Biochemist: This site on an SRPBCC domain-containing protein from Pseudomonadota mixes exposed hydrophobic side chains with many carboxylates. A binder has to cover the former without stripping water from the latter and leaving them unpaired.

The target sequence is: MEFFAQVPAPAATPEQLQTLLTIADLPRWCASLYAVRRANGQRGEIETLWGVFEVTREPIRGGVRFSLPGCPNAFTWSVTTGLPPEPGTIVVHATINRTGHDPDFIESIETFVSDWGTGLRQGLTG

The starting nanobody, numbered sequentially along its chain, is: QVQLVETGGGLVQPGGSLRLSCTASGFTISRSPLTWYRQAPGKQRELVAVIFSRGSYKNYTDSVRGRFTISRDNTKNMVYLQMNSLKPEDTAVYYCNVRRNTSWGQGTQVTVSS

Computed backbone of the complex, before any changes:
């Protein structure tokens, strides 16, 4: 399954996202990410609405990808911009390894991507 | 903001058990994911366990997995934390909270001492 949020941000660049979207700052960008227990380079441990997870960060074309490697649903999300067909739009894209799931869990992921959208609108457009 | 009320703390010996309860004033917690936290003296508040509104999703921090059980009774608007095999390192004030609520209750003290 996949989940999306989109934020019009014509001035945002992939390099900006790669600089700003760090593990240490995750709670500032997404209200569903409660706290950072540890952050060391491209790895950390975070408290989320789903509990405590190891998190990994990978710079990718357009921005950054984050993954929860210990999650049984293989939860991963990316935040990217500057890409066709809408290069002026930031895209938050999250995926799980299932084609269906518990409605409460699905709602939690919809909330997560919405919280990213809110954080990006507030934090990039001061 | 909602008001959370934690009860069930106390003094127990190592290996003992306690059952904590969480309820809310002025709203129904049965429709919200709920998280138990704890704060030991001189330490930051940490996540202990989470339960979603239907009780189908539960998760725990590693230090309590297998010893603590989170549960809910939506007919009573209650969430519980059953704590078994308690250790001195479990000594803390325990809090419950719901997503996006920034108000904290007074918590309930758990002391594990020989």
């Amino acid at each position: 399954m996949e989940f999306f949020a989109q934020v019009p941000a014509p001035a945002a660049t992939p390099e900006q996202l790669q600089t700003l979207l760090t593990i240490a700052d995750l709670p500032r960008w997404c209200a569903s990410l409660y706290a950072v227990r540890r952050a060391n380079g491209q790895r950390g441990e975070i408290e989320t609405l789903w509990g405590v997870f190891e998190v990994t960060r990978e710079p990718i074309r357009g921005g950054v990808r984050f993954s929860l490697p210990g999650c049984p649903n293989a939860f991963t999300w990316s935040v990217t911009t500057g890409l066709p067909p809408e290069p002026g739009t930031i895209v938050v894209h999250a995926t799980i390894n299932r084609t269906g799931h518990d409605p409460d869990f699905i709602e939690s992921i919809e909330t997560f991507v919405s919280d990213w959208g809110t954080g990006l609108r507030q934090g990039l457009t001061g | 903001q909602v008001q959370l009320v934690e009860t069930g703390g106390g003094l127990v010996q190592p290996g003992g058990s306690l059952r904590l309860s969480c309820t809310a004033s002025g709203f129904t917690i049965s429709r919200s994911p709920l998280t138990w936290y704890r704060q030991a003296p001189g330490k930051q508040r940490e996540l202990v366990a989470v339960i979603f509104s239907r009780g189908s999703y539960k998760n725990y921090t590693d230090s309590v997995r297998g010893r603590f059980t989170i549960s809910r009774d939506n007919t009573k608007n209650m969430v519980y934390l059953q704590m078994n095999s308690l250790k001195p390192e479990d000594t803390a004030v325990y809090y419950c909270n719901v997503r996006r609520n920034t108000s904290w209750g007074q918590g309930t003290q758990v002391t594990v001492s020989s």

Structural biologist: The structures are all models, and every effect comes from comparing computed interfaces, not from measurement. At the start, the nanobody's CDR2 lies across the target's Trp50 loop and the helix bearing Asp104. Its CDR3 reaches the target's Asp115, while framework residues Glu46 and Leu47 hold the target's Arg37 and Glu47. Each mutant is compared with the parent, the best design so far.

Biochemist: What do Tyr57Ala in CDR2 and Arg99Lys in CDR3 do together?

Structural biologist: The predicted effect is strongly negative. In the parent, Tyr57 rests on the target's Trp50 and hydrogen-bonds to its backbone, while Arg99 touches the target's Thr111 and pairs with Asp115. The mutant has no reliable pose, and this pair alone cannot say which mutation is responsible.

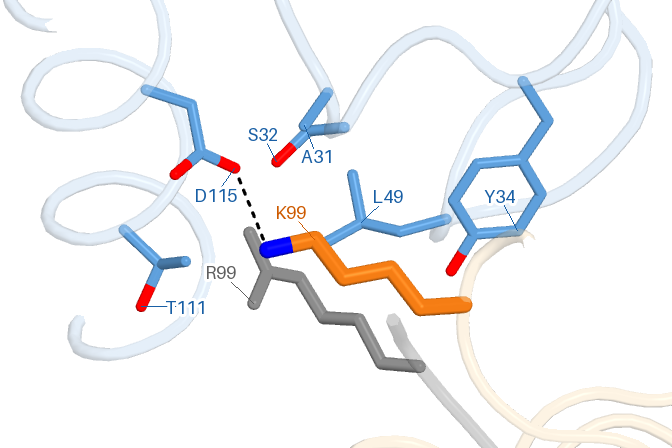
Arg99Lys near Tyr34, Thr111 and Asp115, with the old side chain gray, the new one orange and target residues blue. Dashes in these pictures mark polar contacts in a single prediction; the discussion ignores those that don't recur across predictions.

Biochemist: And Tyr57Leu alone?

Structural biologist: It is predicted to diminish binding greatly. Leucine meets the target's Phe105 but gives up both the packing and the hydrogen bond at Trp50. CDR2 gains backbone bonds, yet the framework loses its hold on the target's Arg37, so hydrophobicity alone seems insufficient here.

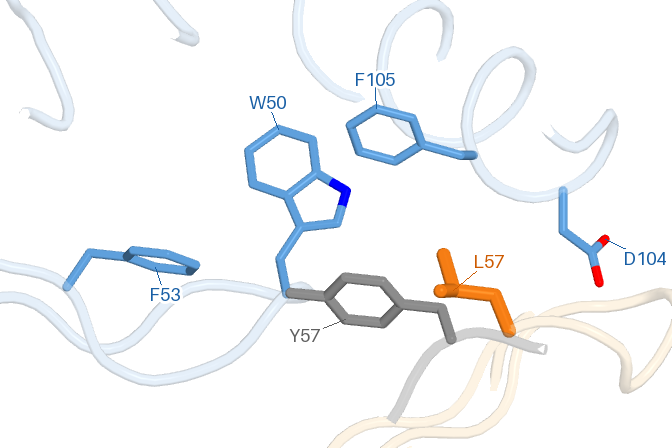
Tyr57Leu with the target's Trp50 and Phe105.

Biochemist: What about Ser53Arg in CDR2 with Arg100Asn in CDR3?

Structural biologist: The pair is predicted to be advantageous and becomes the parent. Position 53 trades a hydrogen bond to the target's Asp104 for a salt bridge to Glu107. Position 100 surrenders its salt bridge to the target's Asp115 and only grazes Ala31. The positive charge may be better placed, but neither mutation can take sole credit.

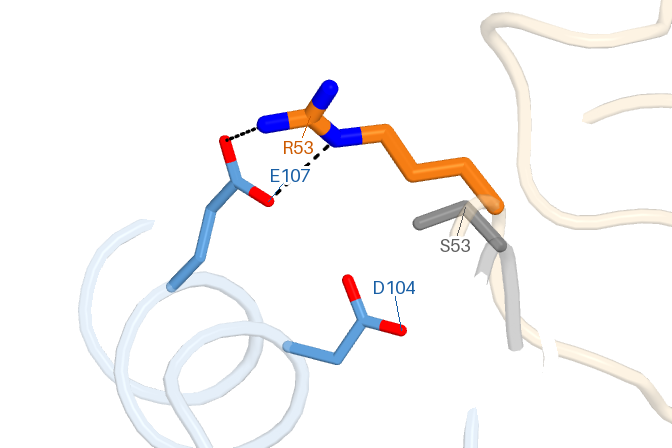
Ser53Arg with the target's Asp104 and Glu107.

Biochemist: How does Asn59Val, in CDR2, fare?

Structural biologist: It is predicted to diminish binding. Asparagine hydrogen-bonds to the backbone of the target's Trp50, whereas valine has no polar group and hardly reaches that residue. The framework's bonds to the target's Arg37 and Glu47 also go, suggesting that the amide helps seat the nanobody.

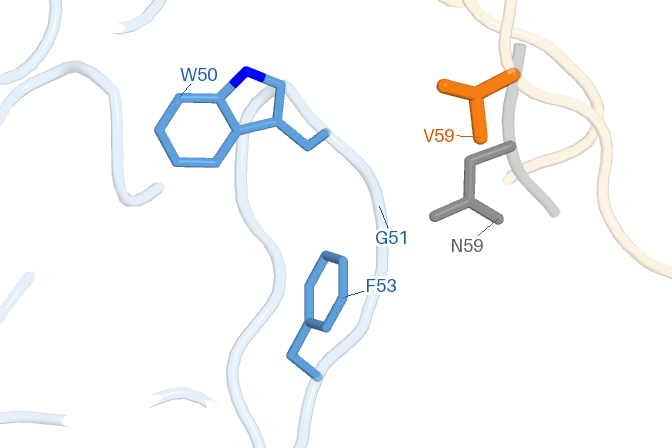
Asn59Val with the target's Trp50 and Gly51.

Biochemist: And Tyr57Arg?

Structural biologist: That is predicted to be severely damaging. Arginine forms a salt bridge with the target's Asp102 and lies against Phe105, but the Trp50 contacts and framework bonds vanish. A new charge pair apparently cannot make up for them.

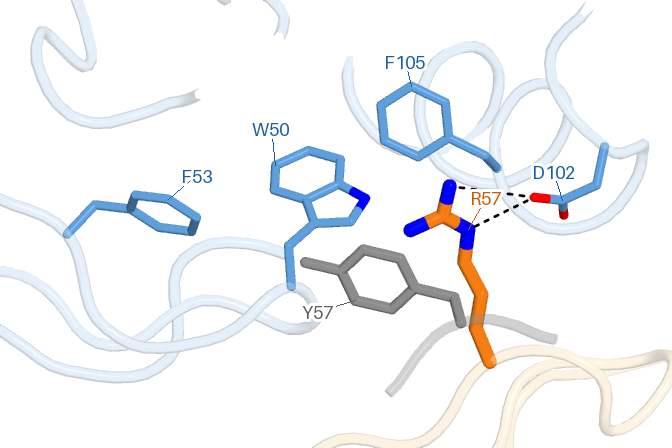
Tyr57Arg with the target's Trp50, Asp102 and Phe105.

Biochemist: What happens with Tyr57Phe?

Structural biologist: The predicted effect is negative, though less so than with leucine or arginine. The ring stays on the target's Trp50 and also meets Phe105, but without the hydroxyl the bond to the Trp50 backbone is gone. Ring and hydroxyl both appear to contribute.

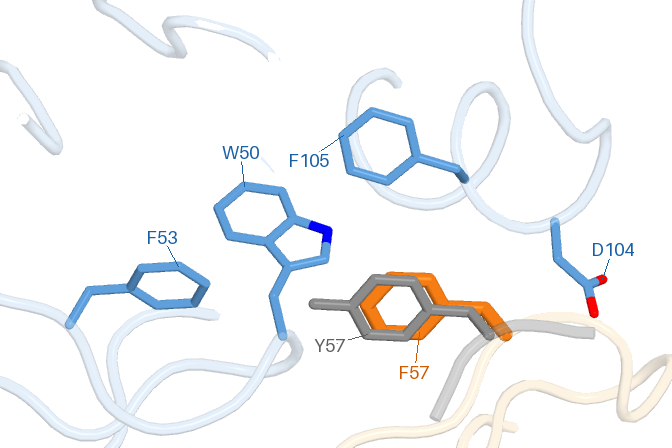
Tyr57Phe with the target's Trp50 and Phe105.

Biochemist: What does Arg54His do in CDR2?

Structural biologist: It is predicted to be tolerated, with no real change, so the parent stays. Arginine's salt bridges to the target's Asp104 and Glu107 disappear. Histidine keeps the packing and backbone bond to Asp104 and adds a side-chain hydrogen bond there, which may compensate.

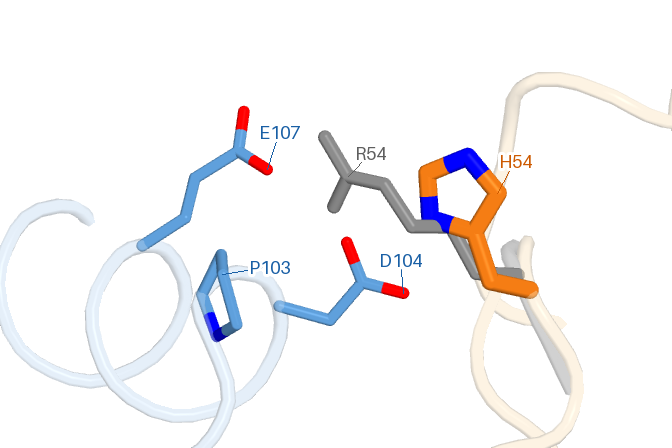
Arg54His with the target's Asp104 and Glu107.

Biochemist: And Arg54Leu?

Structural biologist: This mutation is predicted to diminish binding. Leucine also keeps the packing and backbone bond to the target's Asp104, but offers nothing in place of the salt bridges. Taken with histidine, that suggests these carboxylates need a polar neighbour, though not necessarily a charged one.

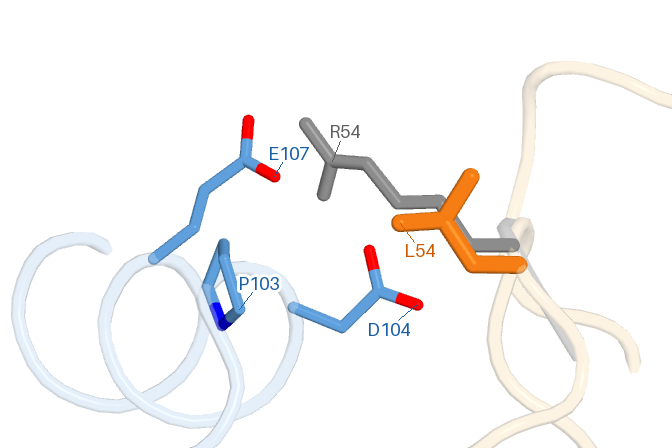
Arg54Leu with the target's Asp104 and Glu107.

Biochemist: What of Thr35Tyr, in CDR1?

Structural biologist: Its predicted effect is negative. Threonine just brushes the target's Tyr34, while tyrosine packs against it and hydrogen-bonds to both Tyr34 and the Leu49 backbone. However, the nanobody's Glu46 and Leu47 lose their bonds to the target, perhaps because the larger ring shifts the framework.

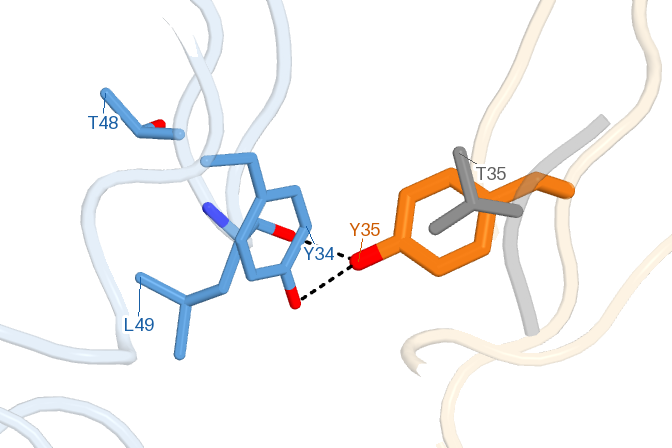
Thr35Tyr with the target's Tyr34 and Leu49.

Biochemist: How about Val50Thr in CDR2 with Arg99Ile?

Structural biologist: Together they are predicted to be highly damaging. Threonine makes a side chain that sits against the target's Trp50 more polar, and isoleucine removes the charge that pairs with Asp115. Either could be costly, and no dependable pose emerges to tell them apart.

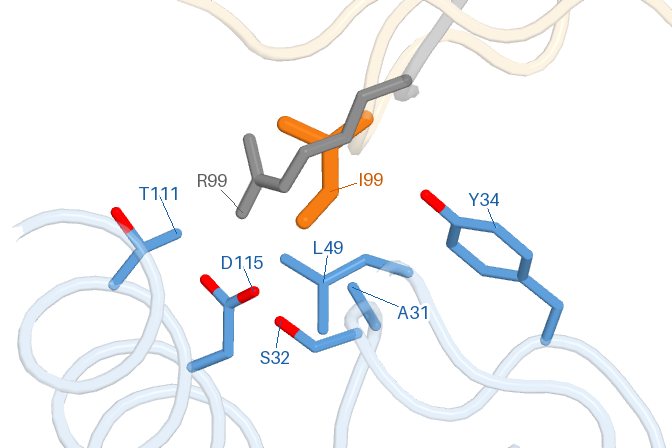
Arg99Ile with the target's Thr111 and Asp115.

Biochemist: And Tyr57Asp?

Structural biologist: It is predicted to diminish binding sharply. The placement of the nanobody becomes uncertain, so new contacts cannot be read. Aspartate lacks the ring that covers the target's Trp50, and its charge could be repelled by Asp102 and Asp104.

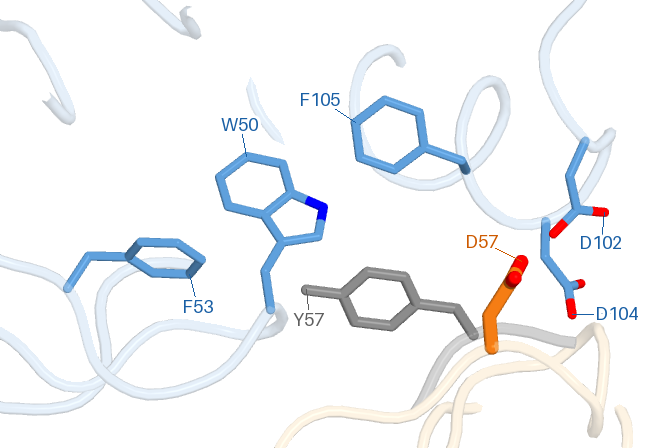
Tyr57Asp laid onto the parent's pose, with the target's Trp50, Asp102 and Asp104.

Biochemist: What do Phe52Tyr and Arg54Phe do together in CDR2?

Structural biologist: The predicted effect is strongly negative, with no trustworthy pose. Phe52 nestles among the target's Leu49, Trp50, Asp104 and Ser108, where an added hydroxyl might not fit. Phenylalanine at 54 cannot pair with the carboxylates as arginine does. The individual costs remain unresolved.

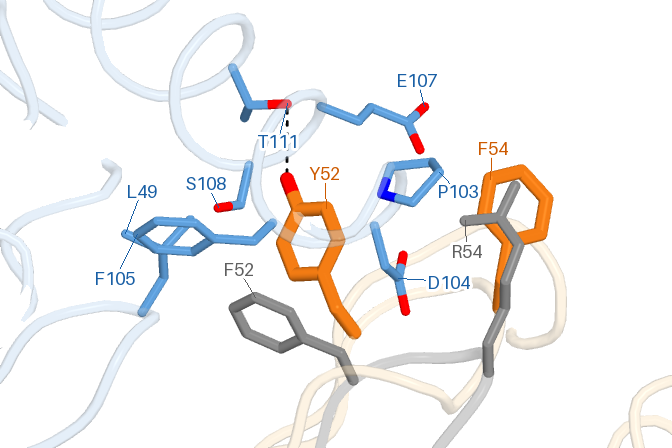
Phe52Tyr and Arg54Phe with the target's Leu49, Asp104, Glu107 and Ser108.

Biochemist: What about Arg99Lys by itself?

Structural biologist: It is predicted to boost binding, and this mutant becomes the parent. Lysine keeps the salt bridge to the target's Asp115 but packs against Ser32 and Tyr34 instead of Thr111, where its slimmer chain may fit better. That points to Tyr57Ala as the trouble in the earlier pair, although the parent has since changed.

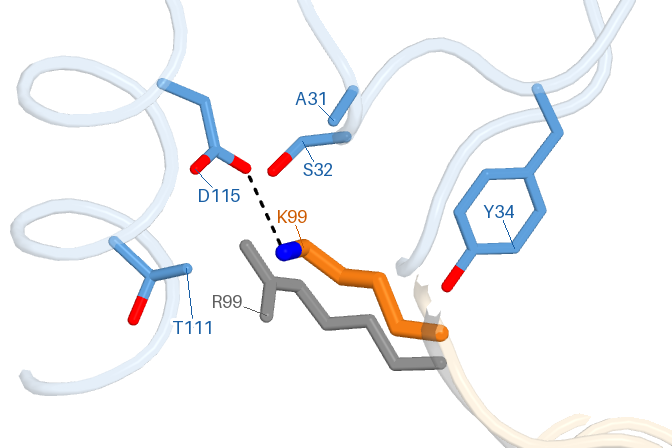
Arg99Lys with the target's Ser32, Tyr34, Thr111 and Asp115.

Biochemist: And Ser56Gly, in CDR2?

Structural biologist: The predicted effect is neutral, and the parent stays. Serine hydrogen-bonds to the target's Asp102 and Asp104, while glycine scarcely contacts either. The contacts do not explain why that loss costs so little.

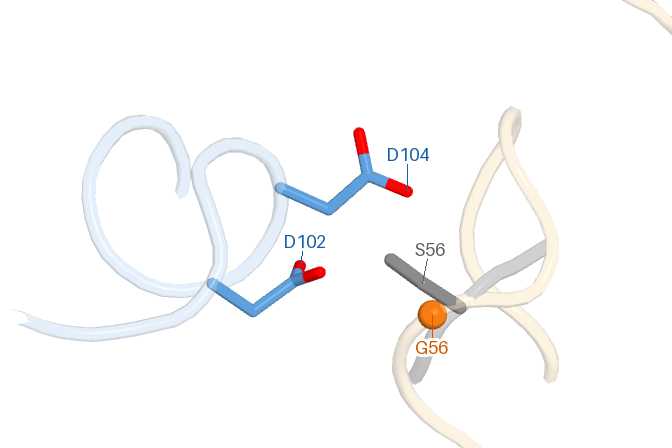
Ser56Gly with the target's Asp102 and Asp104.

Biochemist: What does Gly55His do next door?

Structural biologist: It is predicted to be damaging. Histidine presses against the target's Asp102 and Asp104, but glycine's backbone bond to Asp104 is lost. The nanobody's Phe52 also leaves the target's Leu49, and its Tyr57 leaves Phe105. A bulky side chain may distort this turn.

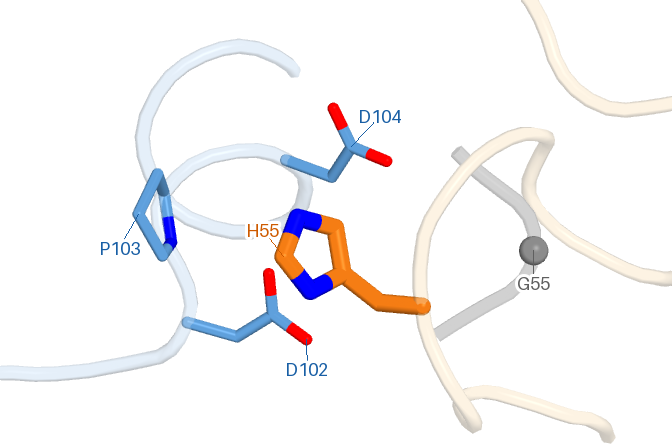
Gly55His with the target's Asp102 and Asp104.

Biochemist: How does Arg53Thr fare with Tyr57Phe?

Structural biologist: The combination is predicted to diminish binding greatly. Threonine swaps the salt bridge with the target's Glu107 for a hydrogen bond to Asp104. Phenylalanine keeps its packing and gains a backbone bond to the target's Asp102, but loses the bond to Trp50. Tyr57Phe alone is milder, hinting that Arg53Thr adds to the cost, though the parents differ.

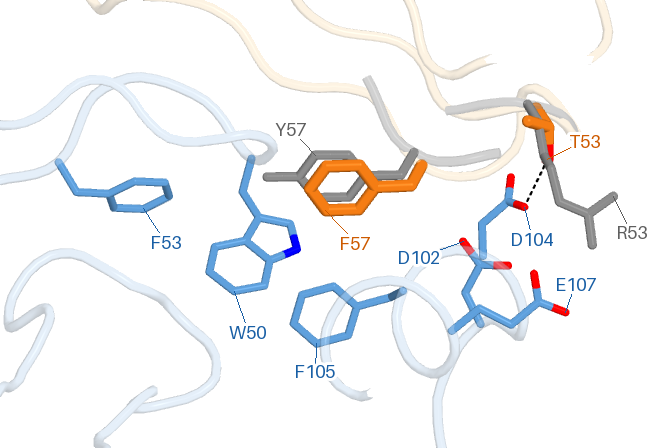
Arg53Thr and Tyr57Phe with the target's Trp50, Asp104, Phe105 and Glu107.

Biochemist: And Tyr57Val?

Structural biologist: The predicted effect is large and negative. Valine abandons the target's Trp50 and Phe105 and sits against Asp102 and Asp104, charged groups it cannot hydrogen-bond to. It is probably too short to do tyrosine's job.

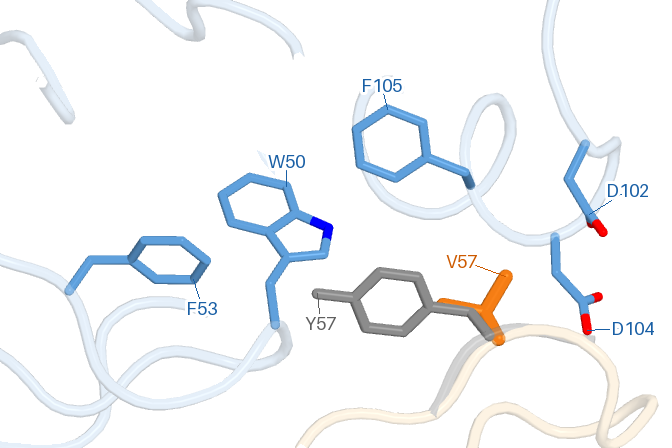
Tyr57Val with the target's Trp50, Asp102, Asp104 and Phe105.

Biochemist: What happens with Phe52Gln?

Structural biologist: It is predicted to be advantageous, and it is kept. Glutamine gives up the ring's packing on the target's Leu49 and Trp50, stays against Asp104 and Ser108, and hydrogen-bonds to the Leu49 backbone. The nanobody's Val50 now covers Leu49, and its Arg53 and Ser56 gain backbone bonds to Asp104. These gains apparently outweigh the lost salt bridges from Arg53 to Glu107 and from Arg54 to Asp104.

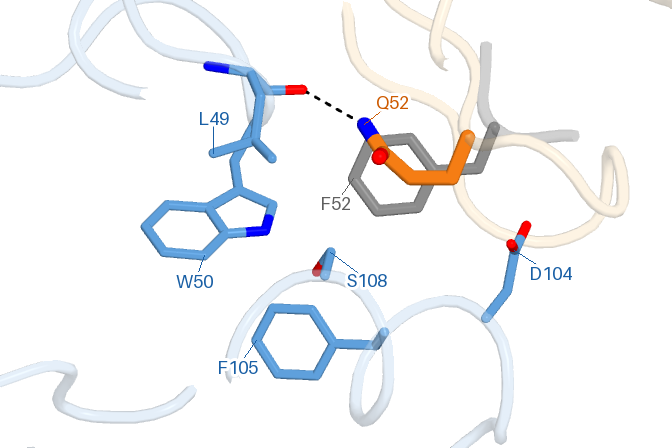
Phe52Gln with the target's Leu49, Trp50, Asp104 and Ser108.

Biochemist: Which design comes out best overall?

Structural biologist: The one carrying Phe52Gln, Ser53Arg, Arg99Lys and Arg100Asn. Its interface is confidently modelled, and it is predicted to bind far better than the starting nanobody.

Its sequence is: QVQLVETGGGLVQPGGSLRLSCTASGFTISRSPLTWYRQAPGKQRELVAVIQRRGSYKNYTDSVRGRFTISRDNTKNMVYLQMNSLKPEDTAVYYCNVKNNTSWGQGTQVTVSS

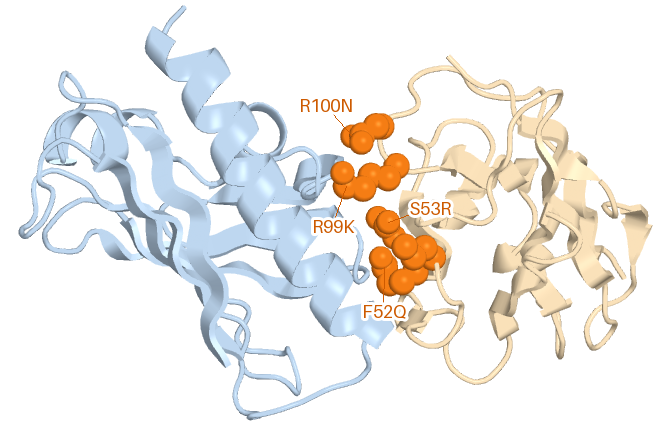
The final complex, with the target pale blue, the nanobody pale orange and side chains that differ from the start as orange spheres.

Biochemist: So what does this target want from a binder?

Structural biologist: The predictions favor a CDR2 that grips the target's Trp50 loop and cradles Asp104 with its backbone. Position 57 wants tyrosine, with a ring for the target's Trp50 and Phe105 and a hydroxyl for the Trp50 backbone. Amides at 52 and 59 satisfy backbone groups on that same loop, beside a hydrophobic Val50. Position 54 prefers a polar side chain such as arginine or histidine, and 55 prefers glycine to histidine, while 56 accepts serine or glycine. Arg53 and Asn100 are supported as a pair, and lysine at 99 is favored for reaching the target's Asp115.

The models disfavor replacing Tyr57, putting aliphatic side chains at 54 or 59, and adding bulk at 35. They also warn against gaining local contacts at the expense of the framework's hold, through Glu46 and Leu47, on the target's Arg37 and Glu47.